The target is a bacterial PPC domain-containing protein with the sequence MLIGRLPHKGDLLGGLTAAAVEGGVKAGLIQVIGSLERARLAFYDQRARRYREFSLDTPLEITAGLGNISLKDGTPFVHLHLSLADQEGAMTGGHAVAGCTVFAAEYAIIPLAGTTPVRVHDETTGLFLWERERYGSGPASELPADIQRALFIP

The starting binder is a nanobody (VHH) with the sequence QVQLQESGGGLVQAGGSLRLSCTASGRIFSIKAVGWFRQAPGKEREFVATVSTKYISTDYADSVKGRFTISRDNAKNTVYLQMNSLKPEDTAVYYCAASRLMFAWFEDEMDYWGQGTQVTVSS

The two are predicted to dock like this:
């Protein structure tokens, strides 16, 4: 498991991607909490089959940042969703894109063994999805011991 | 109930500019997007532009990108459409529309409509 904090004023996705690359992680889980100086988020419009971006230029709390790491076009790709609170306590959220400026953020990256998910274009949804529907199905005893211990730690 | 009132339409020569206004009144707290649609004679009503009432988010039809700018003044509950470099094909009735959805592009996603204002671009 990798834990750390992101650079002040750095890009949230850029920092998480760098941490994953430096740790040699091609498949993994991400959690992140902290605060941002601003955010840029996207919403997938399922009818139009495209992302719609929106921004908030205000201090924000990351109350939940959840994501995964997989391959897209041969490189590690961070897929992250955020739940954010502003100074009035109003909540918003969405798909994180470049343009989230870190004030202070702490992350955990849990590497996963086995077949690495690869994102490919999916004609049904218009999204880039994992090529297989299932990865690592079956008894936990079929997983590497270090991954099995990581999944089990309270 | 929400009421939308358009203004600023008129006759202009090609290459000219107009600014449309849409003022909202009534129970506007649930409105998350305000936009503009237009309908030329004999054609279906089509999307022009939209702006979020809360966030920094705008969108435009491809046919107007770079020429039209949508903006808002929340203190006045007013949305503006600045139309520059107007062409004869921009001639239409322009309707203000409002949605409870933050992202709305389709006519059937709009909950409230204005009565429309005529824009005529002469060559």
């Amino acid at each position: 498991m990798l834990i750390g904090r992101l650079p002040h004023k750095g890009d949230l996705l850029g920092g998480l991607t760098a941490a994953a690359v430096e740790g040699g992680v091609k498949a993994g889980l991400i959690q992140v909490i902290g605060s941002l100086e601003r955010a840029r988020l996207a919403f997938y419009d399922q009818r139009a089959r495209r992302y719609r971006e929106f921004s908030l230029d205000t201090p924000l709390e990351i109350t939940a940042g959840l994501g995964n790491i997989s391959l897209k076009d041969g490189t590690p790709f961070v897929h992250l969703h955020l739940s954010l609170a502003d100074q009035e306590g109003a909540m918003t959220g969405g798909h994180a894109v470049a343009g989230c400026t870190v004030f202070a953020a702490e992350y955990a990256i849990i590497p996963l063994a086995g077949t690495t998910p690869v994102r490919v274009h999916d004609e049904t949804t218009g999204l880039f999805l994992w090529e297989r529907e299932r990865y690592g199905s079956g008894p936990a005893s079929e997983l590497p011991a270090d991954i099995q211990r990581a999944l089990f730690i309270p | 109930q929400v009421q939308l009132q358009e203004s600023g339409g008129g006759l202009v020569q090609a290459g000219g500019s107009l600014r449309l206004s849409c003022t909202a009144s009534g129970r506007i707290f649930s409105i998350k997007a305000v936009g503009w649609f237009r309908q030329a004679p004999g054609k279906e009503r089509e999307f022009v532009a939209t702006v979020s009432t809360k966030y920094i988010s705008t969108d435009y039809a491809d046919s107007v990108k770079g020429r039209f700018t949508i903006s808002r003044d929340n203190a006045k509950n007013t949305v503006y459409l600045q139309m520059n470099s107007l062409k004869p094909e921009d001639t239409a009735v322009y309707y203000c529309a409002a949605s409870r959805l933050m992202f709305a592009w389709f006519e059937d996603e709009m909950d409230y409509w204005g009565q429309g204002t005529q824009v005529t671009v002469s060559s």

The site is a set of strands and loops on the target that mixes hydrophobic residues (F43, F54, L56) with charged ones (D45, R47, R50, R52). The nanobody meets it with two loops, CDR2 and CDR3. Residues are numbered sequentially along each chain, not by an antibody scheme. All structures and binding effects described here are computed, and none is a laboratory measurement.

The first design changes F to W at position 106 in CDR3, where the phenylalanine rests against target R47. The modelled interface improves, and this becomes the best design so far. W106 lies against target D45, R47 and A48 and hydrogen bonds to D45. Tryptophan offers a broader ring and an NH donor, which probably suit a spot with an arginine beside a carboxylate. CDR2 contacts shift too: binder K54 gains salt bridges to target D86 and E88, while binder Y55 leaves target F54.

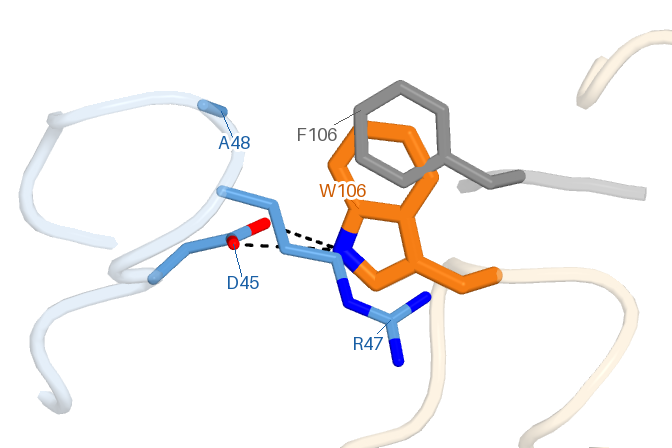
F to W at position 106 beside target D45, R47 and A48, with the old side chain gray, the new one orange and target residues blue. Here and below, any dashes link polar atoms that lie close in one sampled model; only those that persist from model to model count as bonds in the text.

Next comes W to K at position 106, replacing the ring that covers target D45, R47 and A48. This is a far poorer predicted binder, and W106 stays. No reliable bound arrangement emerges. Lysine could in principle pair with D45, but it lacks a flat face and brings positive charge close to R47.

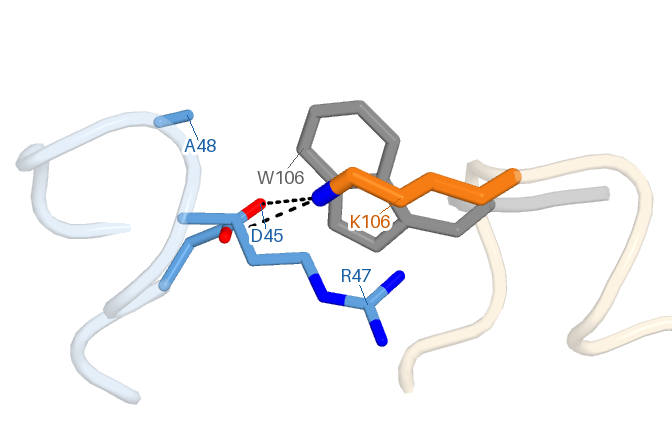
W to K at position 106, with target D45, R47 and A48.

Two mutations follow together, I to N at position 56 and W to Y at position 106. Binder I56 touches target D57 and shares a backbone hydrogen bond with target S55, while W106 bonds to target D45. Predicted affinity increases, and both mutations are carried forward. Y106 keeps the bond to D45 and the contact with R47, so a phenol seems able to do the indole's job. N56 makes no lasting contact, but binder S57 now bonds to the backbone of target S55. Neither mutation can be credited alone.

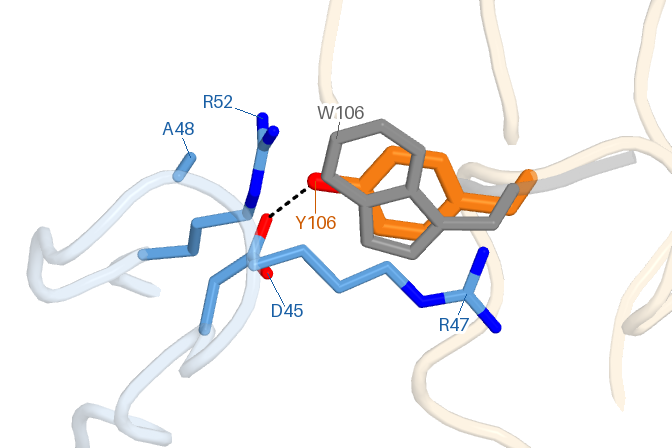
W to Y at position 106, with target D45, R47, A48 and R52.

The next design combines Y to A at position 106 with D to V at position 108. The tyrosine touches target D45 and R47, and the aspartate forms a salt bridge with R47. The modelled interface deteriorates sharply, and the pair is dropped. The binder has no dependable placement, plausibly because R47 loses a ring and a countercharge at once.

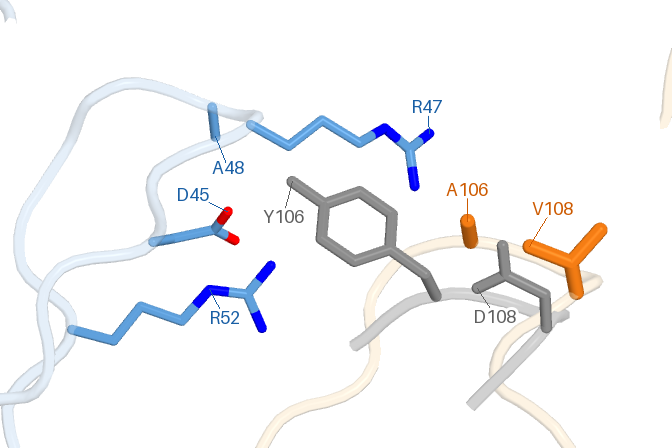
Y to A at position 106 and D to V at position 108, with target D45, R47, A48 and R52.

In CDR2, Y to S at position 55 replaces a ring that lies against target L56, T58 and T92 and hydrogen bonds to D86. The result is expected to be a weaker binder and is not kept. Serine only grazes target F54, S55 and L56. It has a hydroxyl, but is probably too short to cover this patch or reach D86.

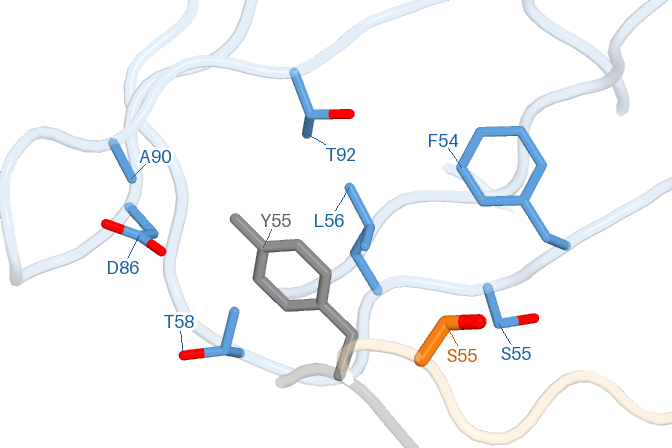
Y to S at position 55, with target F54, S55, L56, T58, D86, A90 and T92.

The same tyrosine, spanning target L56 to D86, is then changed from Y to P at position 55. Predicted affinity decreases, so Y55 remains. Proline touches target F54 and L56 but cannot bond to D86, and binder S57 loses its bond to the target backbone. Both the shorter reach and the constrained backbone may contribute.

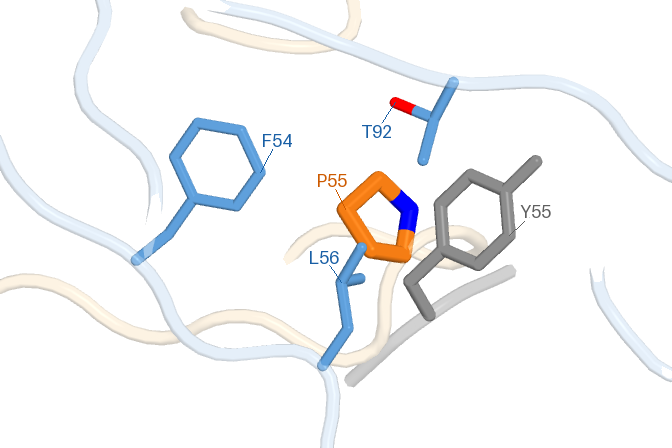
Y to P at position 55, with the old binder laid onto the new pose, near target F54, L56 and T92.

Another design pairs S to D at position 57 with D to S at position 108. Binder S57 bonds to the backbone of target S55, and D108 pairs with target R47. The combination is predicted to be very damaging and is discarded. Binder D57 keeps the backbone bond and touches target F54, whereas S108 hardly reaches R47. The lost salt bridge is the likelier cause, though the two mutations are not separated.

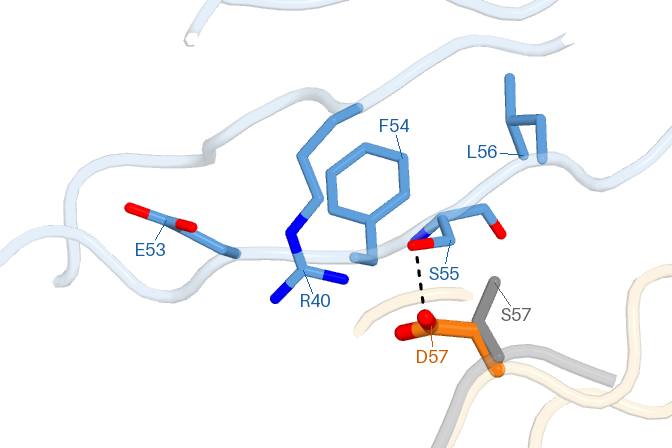
S to D at position 57, with target R40, E53, F54, S55 and L56.

In CDR3, W to F at position 105 alters a ring that rests on target F43 and R52. This is a poorer predicted binder, and tryptophan stays. F105 still touches R52 but no longer F43, which suggests that the larger indole is needed to span both.

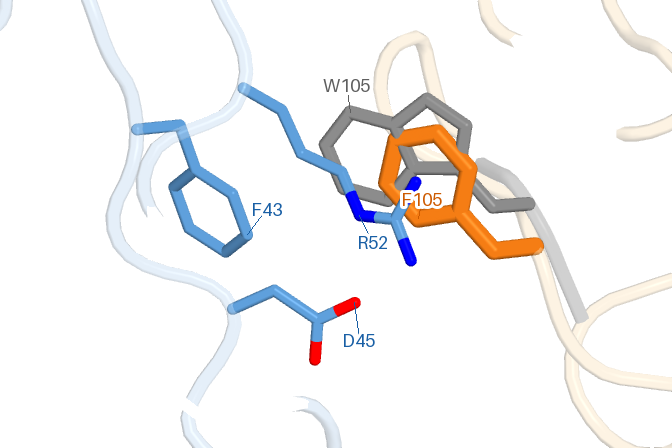
W to F at position 105, with target F43, D45 and R52.

A single mutation, D to I at position 108, replaces the salt bridge partner of target R47. Predicted affinity falls steeply, and D108 is retained. Isoleucine only brushes R47, and the salt bridge between binder D59 and target R52 also disappears. With no second mutation involved, this is good evidence that the negative charge at 108 matters.

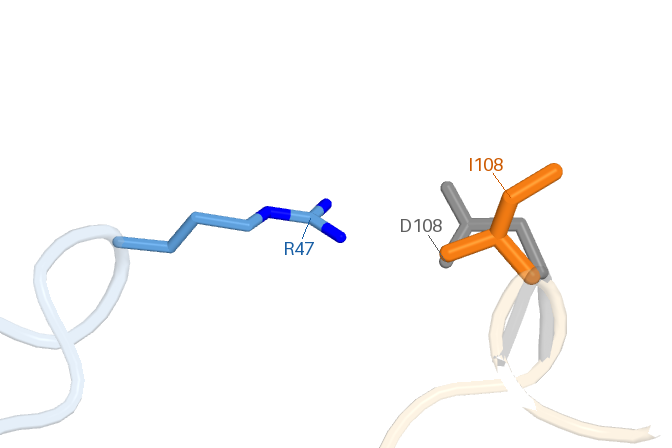
D to I at position 108, with target R47.

The next mutation is F to L at position 103, where the binder's ring lies against target F54. It is predicted to be advantageous and joins the best design so far. L103 touches both target F43 and F54. A smaller, branched side chain may fit these two rings more comfortably than another rigid ring does.

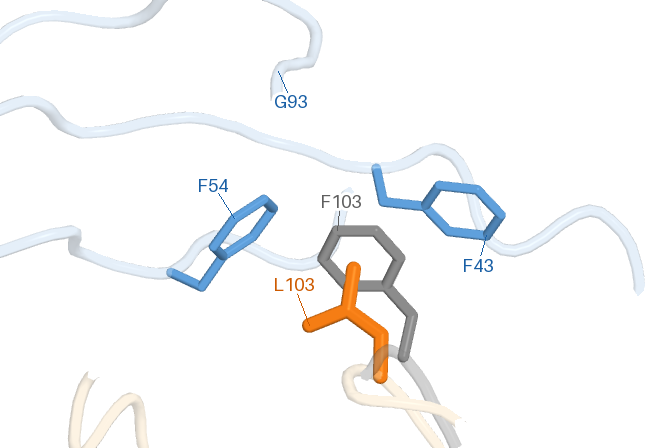
F to L at position 103, with target F43, F54 and G93.

Further along CDR3, M to Y at position 110 changes a residue with no consistent target contact. The mutation is predicted to be tolerated, with essentially no change, and is not adopted. Tyrosine makes no lasting contact either, which probably explains the indifference.

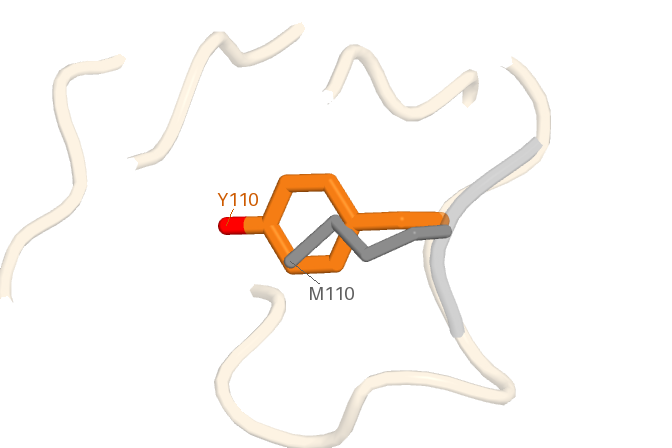
M to Y at position 110, with no target residue close enough to be drawn.

With Y to Q at position 106, an amide replaces the phenol that bonds to target D45 and leans on R47. The design is expected to be a much weaker binder, so Y106 stays. Q106 makes only glancing contact with target D45, R47 and R52. Glutamine can donate hydrogen bonds, so a donor without a ring appears insufficient.

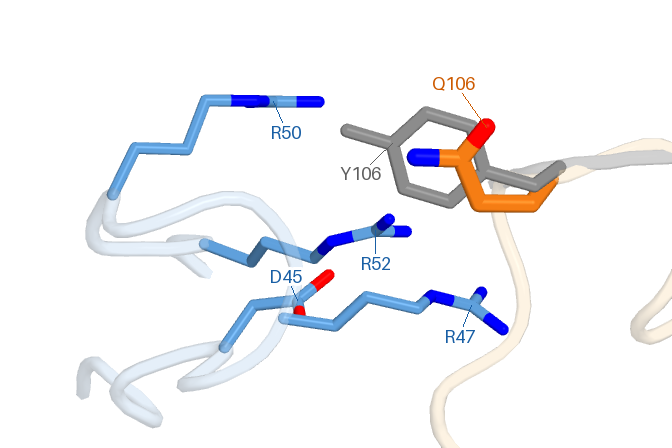
Y to Q at position 106, with the old binder laid onto the new pose, near target D45, R47, R50 and R52.

Neighbours then change together, W to E at position 105 and Y to F at position 106. W105 covers target F43 and R52, and Y106 touches target D45 and R47. The modelled interface deteriorates greatly, and neither mutation is kept. No trustworthy complex is predicted. Glutamate gives up the indole's surface and phenylalanine cannot bond to D45, so either or both could be responsible.

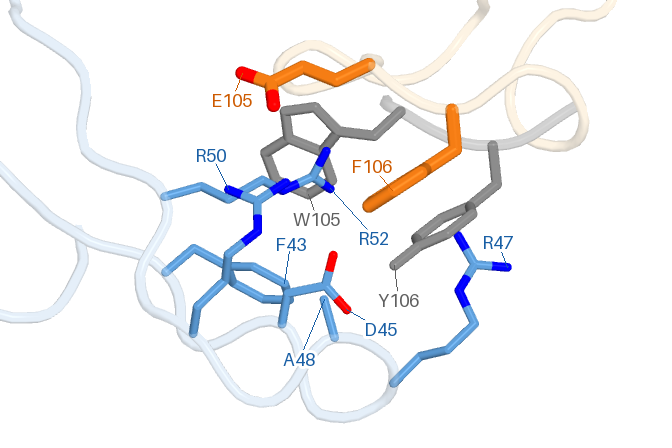
W to E at position 105 and Y to F at position 106, with target F43, D45, R47, A48, R50 and R52.

The following design has Y to W at position 55 and W to V at position 105. Binder Y55 touches target L56, T58, T92 and D86, while W105 touches target F43 and R52. It is a far poorer predicted binder and is set aside. W55 keeps L56 and T92 but loses T58 and the bond to D86, and V105 reaches only R52. Framework D62 also loses its salt bridge to target R50. The cost may be shared among these losses.

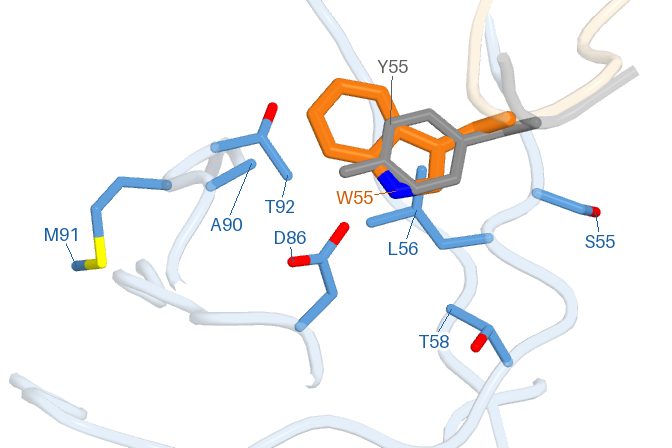
Y to W at position 55, with target S55, L56, T58, D86, A90, M91 and T92.

Next, S to G at position 57 accompanies L to F at position 103. The serine touches target F54 and bonds to the backbone of target S55, and the leucine meets target F43 and F54. Predicted affinity decreases, and both original residues stay. G57 makes only faint contact and loses the bond. F103 touches both target rings, so leucine's earlier advantage is not explained simply by reaching F43.

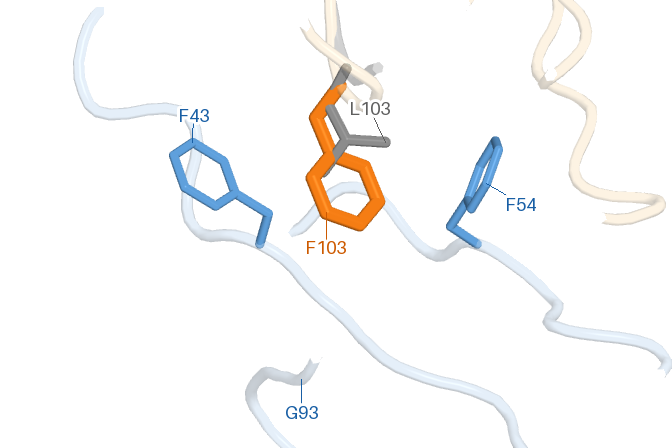
L to F at position 103, with target F43, F54 and G93.

In CDR2, K to H at position 54 replaces a lysine that forms salt bridges with target D86 and E88. The mutation is predicted to be damaging and is dropped. H54 manages a hydrogen bond to D86 but no salt bridge. Shorter and mostly uncharged, histidine is probably a lesser match for this acidic pair.

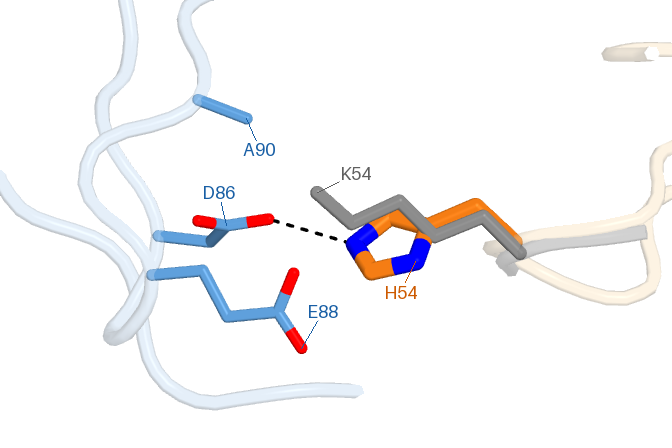
K to H at position 54, with target D86, E88 and A90.

Another design combines L to F at position 103 with Y to F at position 106, altering the residues that meet target F43 and F54, and target D45 and R47, respectively. It is expected to be a far weaker binder and is not kept. Its placement on the target is uncertain. Both mutations restore starting residues and undo changes from favorable steps, including the donor for D45, but their separate shares are unknown.

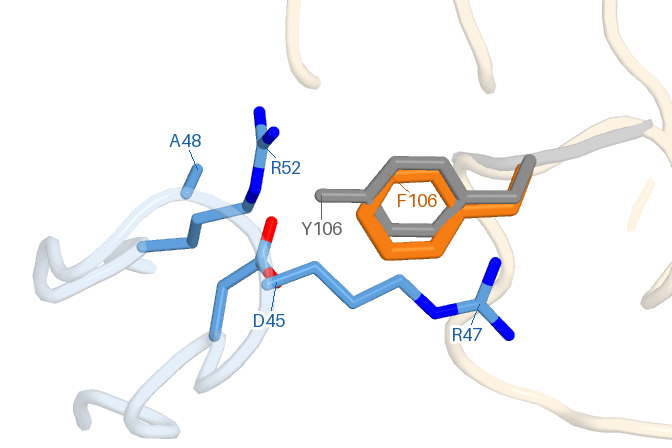
Y to F at position 106, with the variant laid onto the earlier design's pose, near target D45, R47, A48 and R52.

Then Y to N at position 55 is paired with Y to Q at position 106, replacing the tyrosines that bond to target D86 and D45. Predicted affinity drops sharply, and both tyrosines remain. No convincing bound structure results. Glutamine at 106 is very damaging in the model by itself, so the effect of N55 cannot be read from this design.

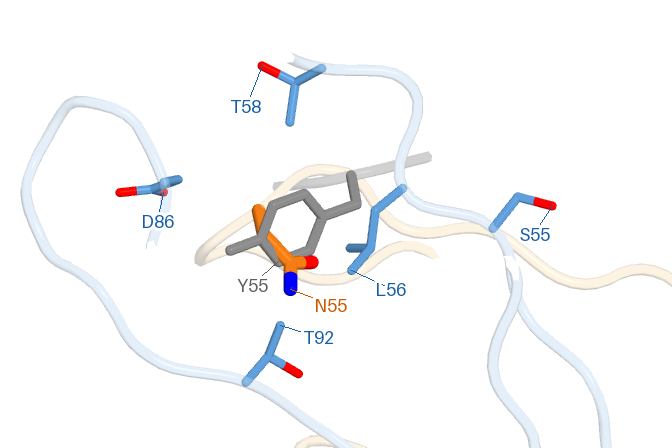
Y to N at position 55, with target S55, L56, T58, D86 and T92.

The best design overall carries I to N at position 56, F to L at position 103 and F to Y at position 106. It is a far better predicted binder than the start, although its modelled interface is only moderately confident. Its sequence is QVQLQESGGGLVQAGGSLRLSCTASGRIFSIKAVGWFRQAPGKEREFVATVSTKYNSTDYADSVKGRFTISRDNAKNTVYLQMNSLKPEDTAVYYCAASRLMLAWYEDEMDYWGQGTQVTVSS

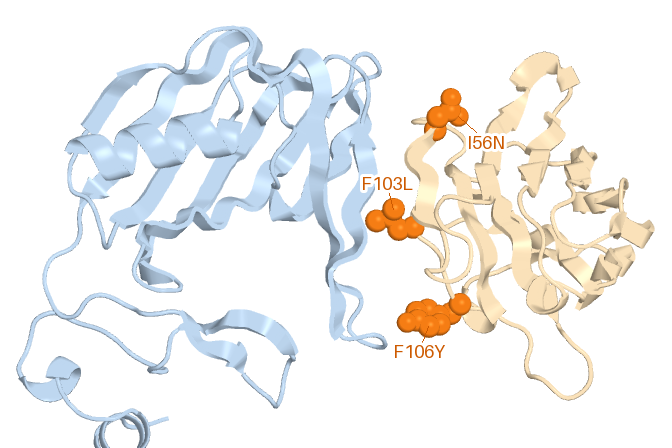
The whole final complex, with the target pale blue, the binder pale orange and side chains that differ from the start as orange spheres.

In CDR3, the predictions favor an aromatic ring with a hydrogen bond donor at 106, facing target D45 and R47, and aspartate at 108 to pair with R47. They prefer tryptophan at 105 across target F43 and R52, and leucine at 103 against target F43 and F54. In CDR2, they favor lysine at 54 for target D86 and E88, and tyrosine at 55 to cover target L56, T58 and T92 while bonding to D86. Binder S57, D59 and D62 add modelled contacts with the target's S55 backbone, R52 and R50, respectively, though none is mutated alone. The changes to avoid, by these predictions, are removing the ring or the donor at 106, neutralizing 108 or 54, and shrinking the side chains at 55 and 105.